Q: What chemical problem does this site on the DUF1257 domain-containing protein pose?

A: It offers a strand edge, with backbone groups available for hydrogen bonding, beside a helix bearing both nonpolar and charged side chains. A binder has to complement both surfaces at once. The structures here are models, so every effect on binding is a prediction, not a measurement.

Q: The target sequence is: MSHIVTITTQIRDPIALNSACTRLSLPLPTIGTANLFSTEATGHCVQLPEWRYPVVCHLETGQLSYDNFEGRWGDQRHLNRLVQAYAVEKTRLEARRAGHTIVEQALEDGSIKLTVQVGGAA

The starting design, a 93-residue minibinder, is: SPLESLEDLFKIIAKAGAMFADLRLKKDENGNIKLTFELKPGPKYTKKEYEKIKKKLKKRIEEMPMPESDRKEALELLDIFMKVMENFVTEEQ

Structure prediction before any mutation:
């Protein structure tokens, strides 16, 4: 029986994805084909903490393919943190490119507060 | 002030439609406009919800009384916020 999950995100930037992995102290994504219990998937493969199988990021479409068997083979919270970290890193890239400044503050509940201000390159 | 009303509107819209964002738009002591938002872990927006939020926020900024220079800065920061929100859009629904 297949437990494969495919969701569509906007994770399409390999630079932001690498930075997200670094932020979370994860191995950098590997490009290739990974086994997902019942099938194979090809893309940028991210190994999450304590996950049995990696998350495969299809950067051309933003799709993620994974099989954590509804949490039994990996805690969904680690994927949620990867998505959050990617969003933070993508925001930093976009703001820097636009000449804006960013201040971030990690909160105790796991949220990240971002403040973006127009201008102020230094 | 106009920016105070805008902050309240963003907070209401973000709270109602965003699982991850608590938007605040402020003017600092030097007159610079800042957009603050809070990112929670996890992906959870449909494309439809994303577009609806984008239209509402843009329309509200365009309709609120404020100096045109402030409006321009607010729209630029809105674009950055909407790009961040895109990262949480899924097509499951």
């Amino acid at each position: 029986m297949s437990h494969i999950v495919t969701i569509t995100t906007q994770i399409r930037d390999p630079i932001a994805l690498n930075s997200a992995c670094t932020r979370l102290s994860l191995p950098l994504p590997t490009i290739g084909t990974a086994n997902l219990f019942s099938t194979e998937a090809t893309g940028h493969c991210v190994q999450l903490p304590e996950w049995r199988y990696p998350v495969v990021c299809h950067l051309e479409t933003g799709q993620l393919s994974y099989d954590n068997f509804e949490g039994r083979w990996g805690d969904q919270r680690h994927l949620n943190r990867l998505v959050q970290a990617y969003a933070v890193e993508k925001t930093r890239l976009e703001a820097r490119r636009a000449g804006h400044t960013i201040v971030e503050q990690a909160l105790e509940d796991g949220s990240i507060k971002l403040t973006v201000q127009v201008g102020g390159a230094a | 002030s106009p920016l105070e009303s805008l902050e309240d509107l963003f907070k209401i819209i973000a709270k109602a439609g965003a699982m991850f964002a608590d938007l605040r738009l402020k003017k600092d002591e030097n007159g610079n406009i800042k957009l603050t938002f809070e990112l929670k872990p996890g992906p959870k927006y449909t494309k439809k919800e994303y577009e609806k939020i984008k239209k509402k926020l843009k329309k509200r900024i365009e309709e609120m009384p404020m100096p045109e220079s402030d409006r321009k800065e607010a729209l630029e920061l809105l674009d950055i916020f909407m790009k961040v929100m895109e990262n949480f859009v899924t097509e499951e629904q």

How do they meet?

A: The binder's second strand pairs with the target strand around I112 to V116, and its third helix lies across target side chains including A87, T91 and E94. Substitutions are always in the binder, and each mutant is compared with the working design, the best so far.

Q: Binder I33 only grazes target V116, Q117 and V118. What does I33K do?

A: The prediction is essentially unchanged, so the working design stays. K33 rests on target V118 and forms a backbone hydrogen bond with it, but binder N87 and F88 lose contact with target Y86 and V83, perhaps offsetting that.

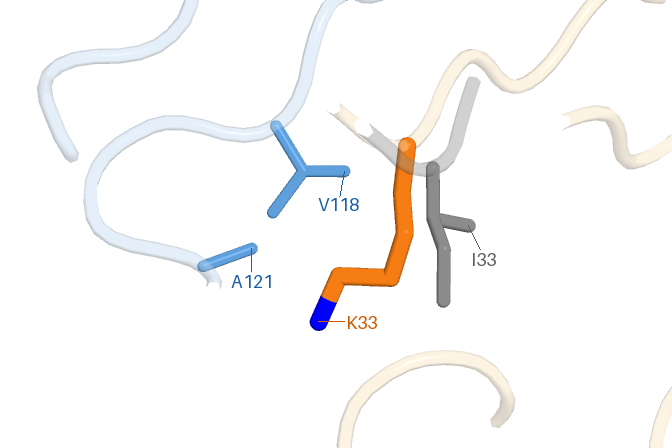
I33K beside target V118 and A121, with the old side chain gray, the new one orange and target residues blue. In every panel, a dashed line is a polar contact in that particular model; a bond that most other predictions lack is treated as absent in the text.

Q: Binder F37 pairs its backbone with target L114 and packs against it, while binder K83 forms a salt bridge with target E94. What about F37M+K83A?

A: Neither a predicted gain nor a loss results, and the mutant is set aside. M37 keeps only the backbone bond, and A83 has no lasting contact. The salt bridge seems dispensable here, and flexible methionine may be a passable stand-in for the ring.

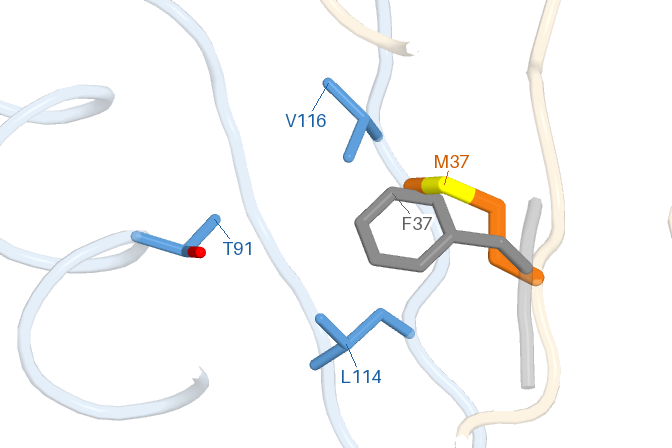
F37M with target T91, L114 and V116.

Q: Binder L35 pairs with the backbone of target V116, and binder E38 touches target L107 near the like-charged D109. How does L35M+E38P fare?

A: It gives a predicted loss, with no reliable bound arrangement. Proline lacks an amide hydrogen and fits strands poorly, making it the likelier cause, though the substitutions are not separated.

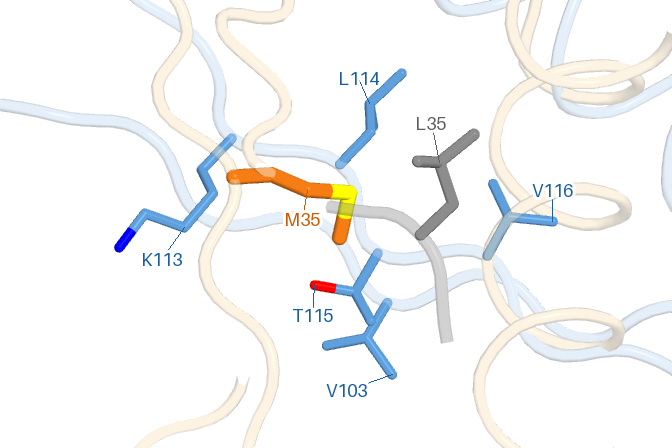
L35M laid onto the earlier design's pose, with target V103 and K113 to V116.

Q: Binder L39 packs against target L114 and hydrogen-bonds through its backbone to target Q84 and I112. Binder E86 touches target Q10. What follows from L39E+E86V?

A: A predicted loss follows, and the binder cannot be placed with confidence. Putting a carboxylate into nonpolar surroundings at position 39 is probably costly, although V86 may contribute.

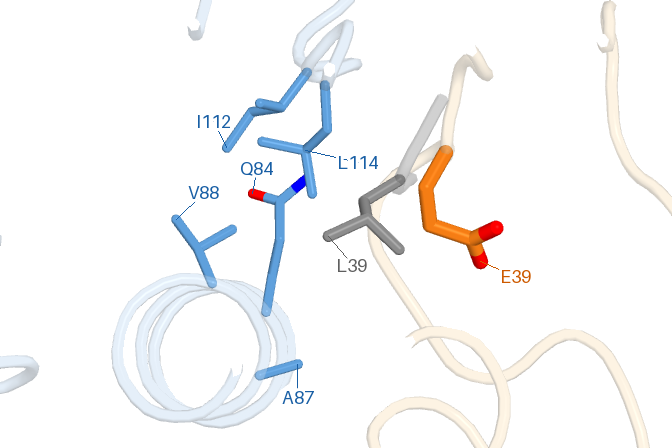
L39E among target Q84, A87, V88, I112 and L114.

Q: In the binder's tail, E92 touches target I7 and Q93 has no stable partner. What does E92P+Q93N bring?

A: It brings a predicted gain and becomes the working design. P92 makes no persistent contact, while N93 settles against target T6. Proline may restrict the tail and help position its neighbor, but neither substitution can be credited alone.

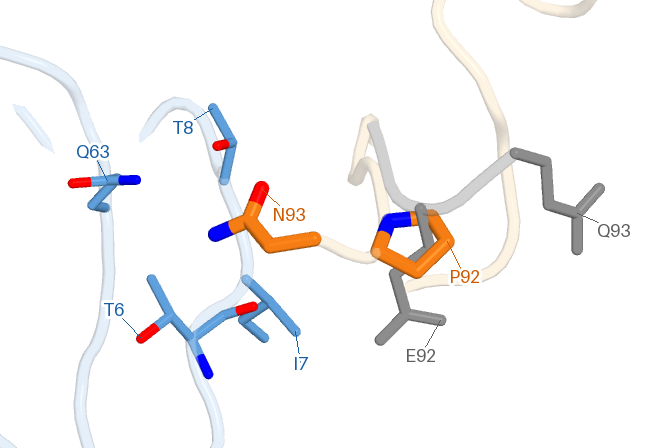
E92P+Q93N near target T6, I7, T8 and Q63, with the old binder laid onto the new pose.

Q: Binder F37 still meets target L114 through both backbone and side chain. What happens with F37P?

A: The predicted loss is large, and no dependable pose emerges. Proline cannot donate a backbone hydrogen bond, so it probably breaks the pairing in mid-strand, besides removing the ring.

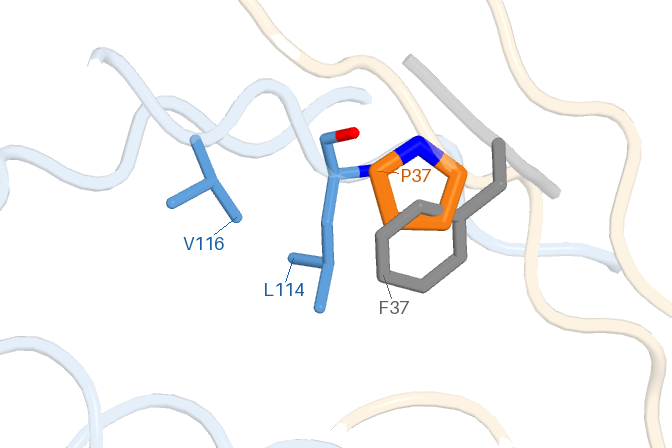
F37P with target L114 and V116.

Q: And F37V, at that same contact with target L114?

A: Valine produces a predicted loss. The backbone bond survives, but the packing does not. Valine suits strands, so its short reach is the likely problem; the longer methionine, in a double mutant, is tolerated even without steady packing.

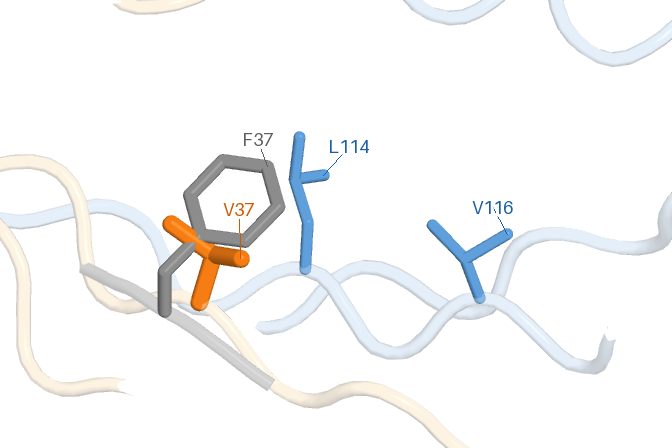
F37V with target L114 and V116.

Q: Binder L35 pairs with target V116, and binder L39 now packs against target V88 as well as L114. How about L35T+L39I?

A: That pair shows a large predicted loss. The backbone bonds remain, but I39 no longer reaches target V88, and new contacts from binder F37 and K40 do not compensate. Isoleucine's branching may fit poorly, or threonine may remove nonpolar bulk that supports the binder's strand.

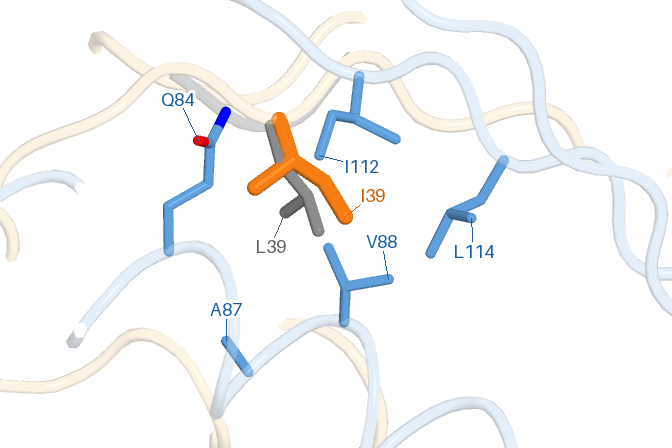
L39I among target Q84, A87, V88, I112 and L114.

Q: On the third helix, binder N87 lies against target Y86, A87 and K90. What does N87I do?

A: A large predicted gain makes this the working design, with the tail substitutions carried along. I87 touches the same residues, so the difference is probably chemical: a ring, a methyl group and lysine's hydrocarbon stem suit a nonpolar neighbor better than an amide that must shed water. Elsewhere, binder K40 and E76 gain hydrogen bonds to target S111 and H100, while binder I80 leaves H100.

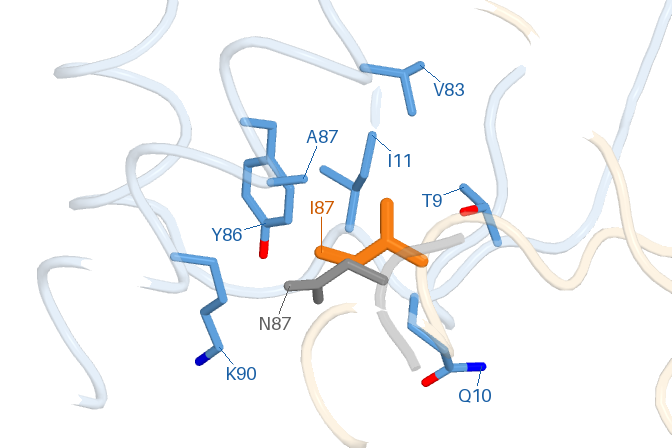
N87I with target Y86, A87, K90 and nearby T9, Q10, I11 and V83.

Q: Binder F88 sits on target V83 and A87, and binder T90 on target T9. What comes of F88W+T90H?

A: The models indicate a large predicted loss. W88 keeps the same partners, H90 only brushes target I7 to T9, and binder K40 loses its bond to target S111. Either larger side chain might crowd the fit.

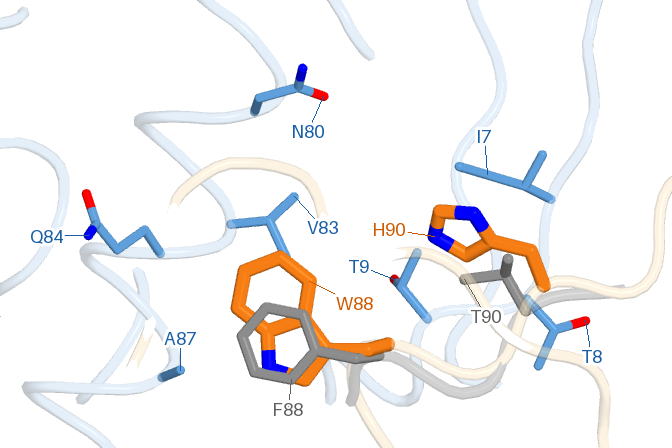
F88W+T90H with target I7, T8, T9, V83 and A87 among the surrounding residues.

Q: Binder L35 has its backbone bond to target V116, and binder K83 its salt bridge to target E94. What about L35S+K83N?

A: Together they give a large predicted loss. S35 keeps the backbone bond, N83 hardly reaches E94, and binder K40 and I80 lose contacts. Since the K83A mutant tolerates losing that bridge, suspicion falls on serine. Leucine may support the binder's own packing, though no mutant isolates it.

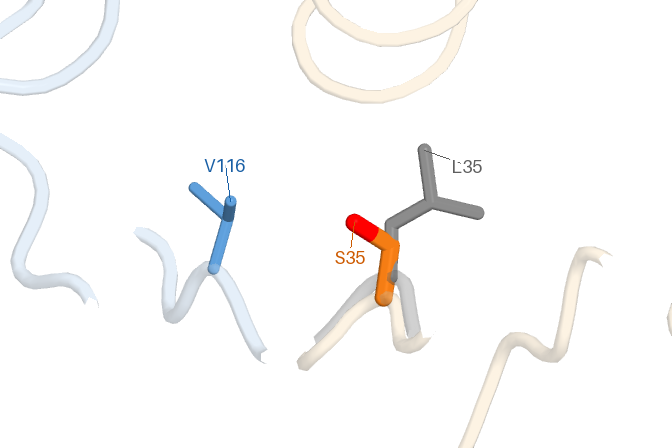
L35S beside target V116.

Q: Binder P41 rests on target N80 and Q84, and binder L77 on target H100, V116 and V118. How does P41K+L77I compare?

A: It suffers a large predicted loss. K41 merely skims N80, and I77 no longer touches H100. The loop may need proline's rigidity, or the helix leucine's shape, or both.

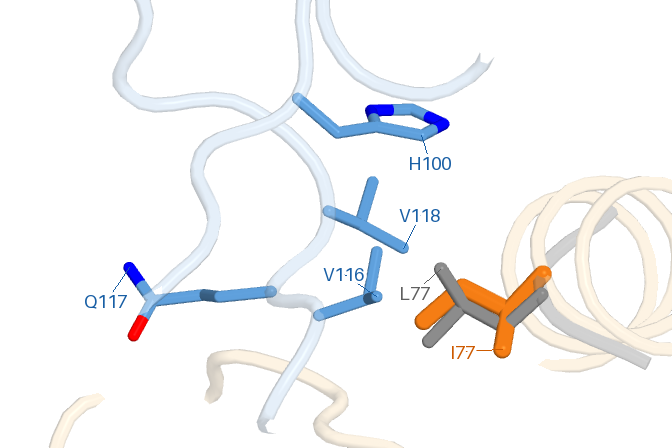
L77I with target H100, V116, Q117 and V118.

Q: Binder F37 packs against target L114, while binder P92 scarcely meets target T6. What is expected of F37Y+P92A?

A: A large predicted loss is the result. Y37 keeps the L114 contacts and adds a hydrogen bond to target T91, while A92 has no steady partner, so the contacts do not explain it. Burying a hydroxyl or loosening the tail could be responsible.

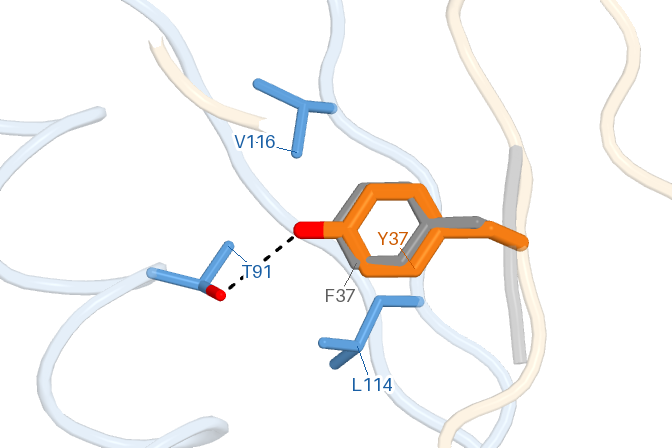
F37Y with target T91, L114 and V116.

Q: Binder E86 touches target Q10, and binder N93 packs against target T6 and pairs with its backbone. What does E86H+N93F change?

A: Predicted binding stays about level, and the working design stands. H86 still meets Q10, and F93 keeps the T6 contacts while reaching target Q63. Binder K40 gains a salt bridge to target D109, and binder E76 loses its bond to target H100. Both substituted positions appear tolerant, perhaps because they lie at the rim.

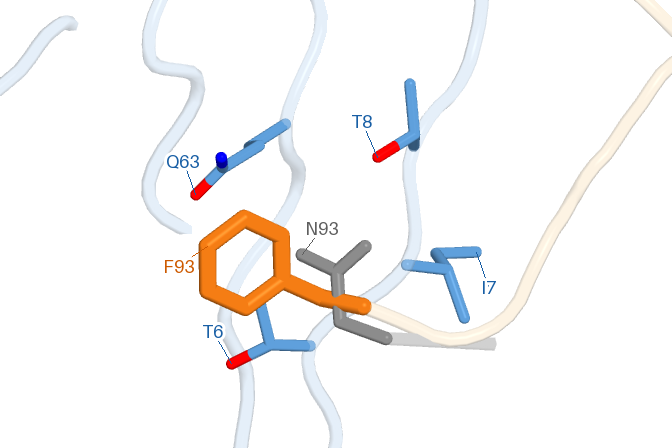
N93F with target T6, I7, T8 and Q63.

Q: Binder G42 lightly touches target N80, as binder E91 does target I7 and T8. What about G42R+E91I?

A: The outcome is a predicted loss. R42 packs against N80 and I91 against T8, but binder P41 trades target N80 and Q84 for G110, and binder K40 loses its bond to target S111. Replacing glycine may reshape that loop.

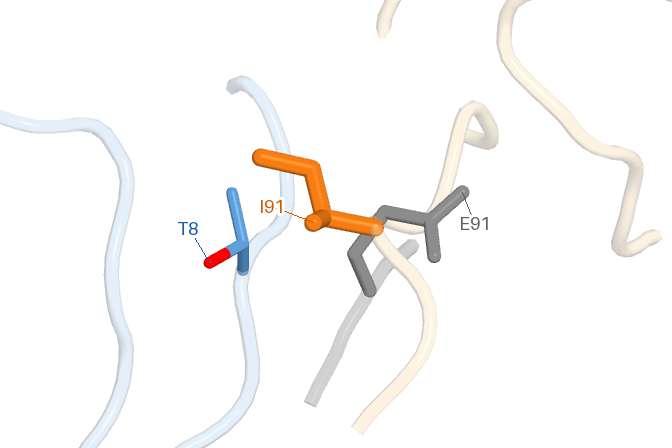
E91I beside target T8.

Q: Binder V84 lies on target A87 and T91, and binder I87 on target Y86, A87 and K90. How does V84Q+I87T fare?

A: It incurs a large predicted loss. Neither new residue holds a contact, and the binder shifts, bringing its S5 and L9 against target V118. Making this helix face more polar probably removes a nonpolar anchor, consistent with the N87I result.

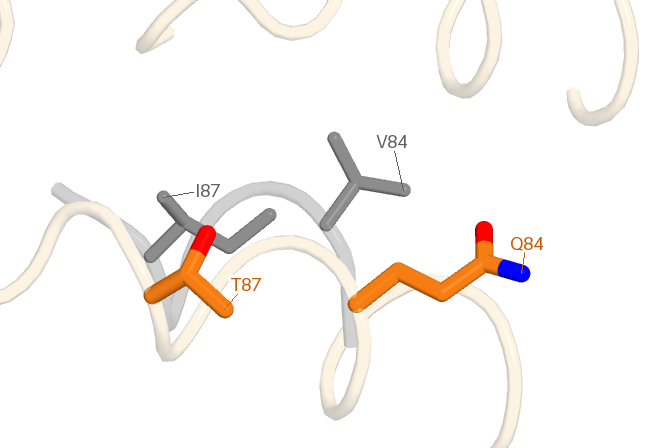
V84Q+I87T with the old binder laid onto the new pose and no target residue close enough to be drawn.

Q: Binder K40 hydrogen-bonds to target S111. What does K40R do?

A: The prediction hardly moves, so lysine stays. R40 only glances off target Q84 and S111, suggesting that this hydrogen bond matters little by itself.

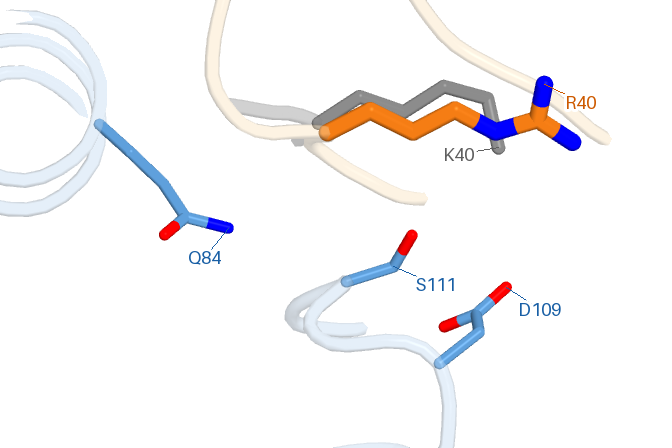
K40R near target Q84, D109 and S111.

Q: Which design comes out best overall?

A: The one carrying N87I+E92P+Q93N, a large predicted gain over the start with a confidently modeled interface. Its sequence is: SPLESLEDLFKIIAKAGAMFADLRLKKDENGNIKLTFELKPGPKYTKKEYEKIKKKLKKRIEEMPMPESDRKEALELLDIFMKVMEIFVTEPN

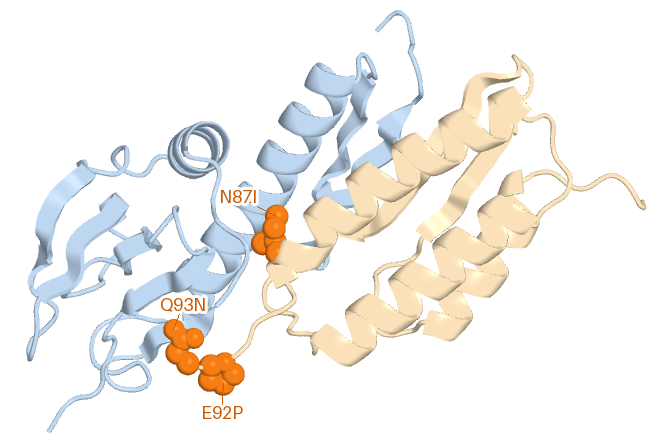
The whole final complex, target pale blue and binder pale orange, with side chains that differ from the start as orange spheres.

Q: What does this target want from a binder?

A: The predictions favor an unbroken strand pairing with target I112 to V118, with a long nonpolar side chain at binder position 37. They favor a nonpolar helix face against the target's helix, most clearly isoleucine at binder 87, alongside V84 and F88. Double mutants suggest, less firmly, keeping leucine at binder 35, 39 and 77, the P41 and G42 loop, and proline at 92 in a tail that reaches target T6. Binder positions 33, 40, 83, 86 and 93 look more permissive. The predictions disfavor proline within the strand, short side chains at 37, and polar or charged replacements in the nonpolar patches, and an extra hydrogen bond or salt bridge is no guarantee of a predicted gain.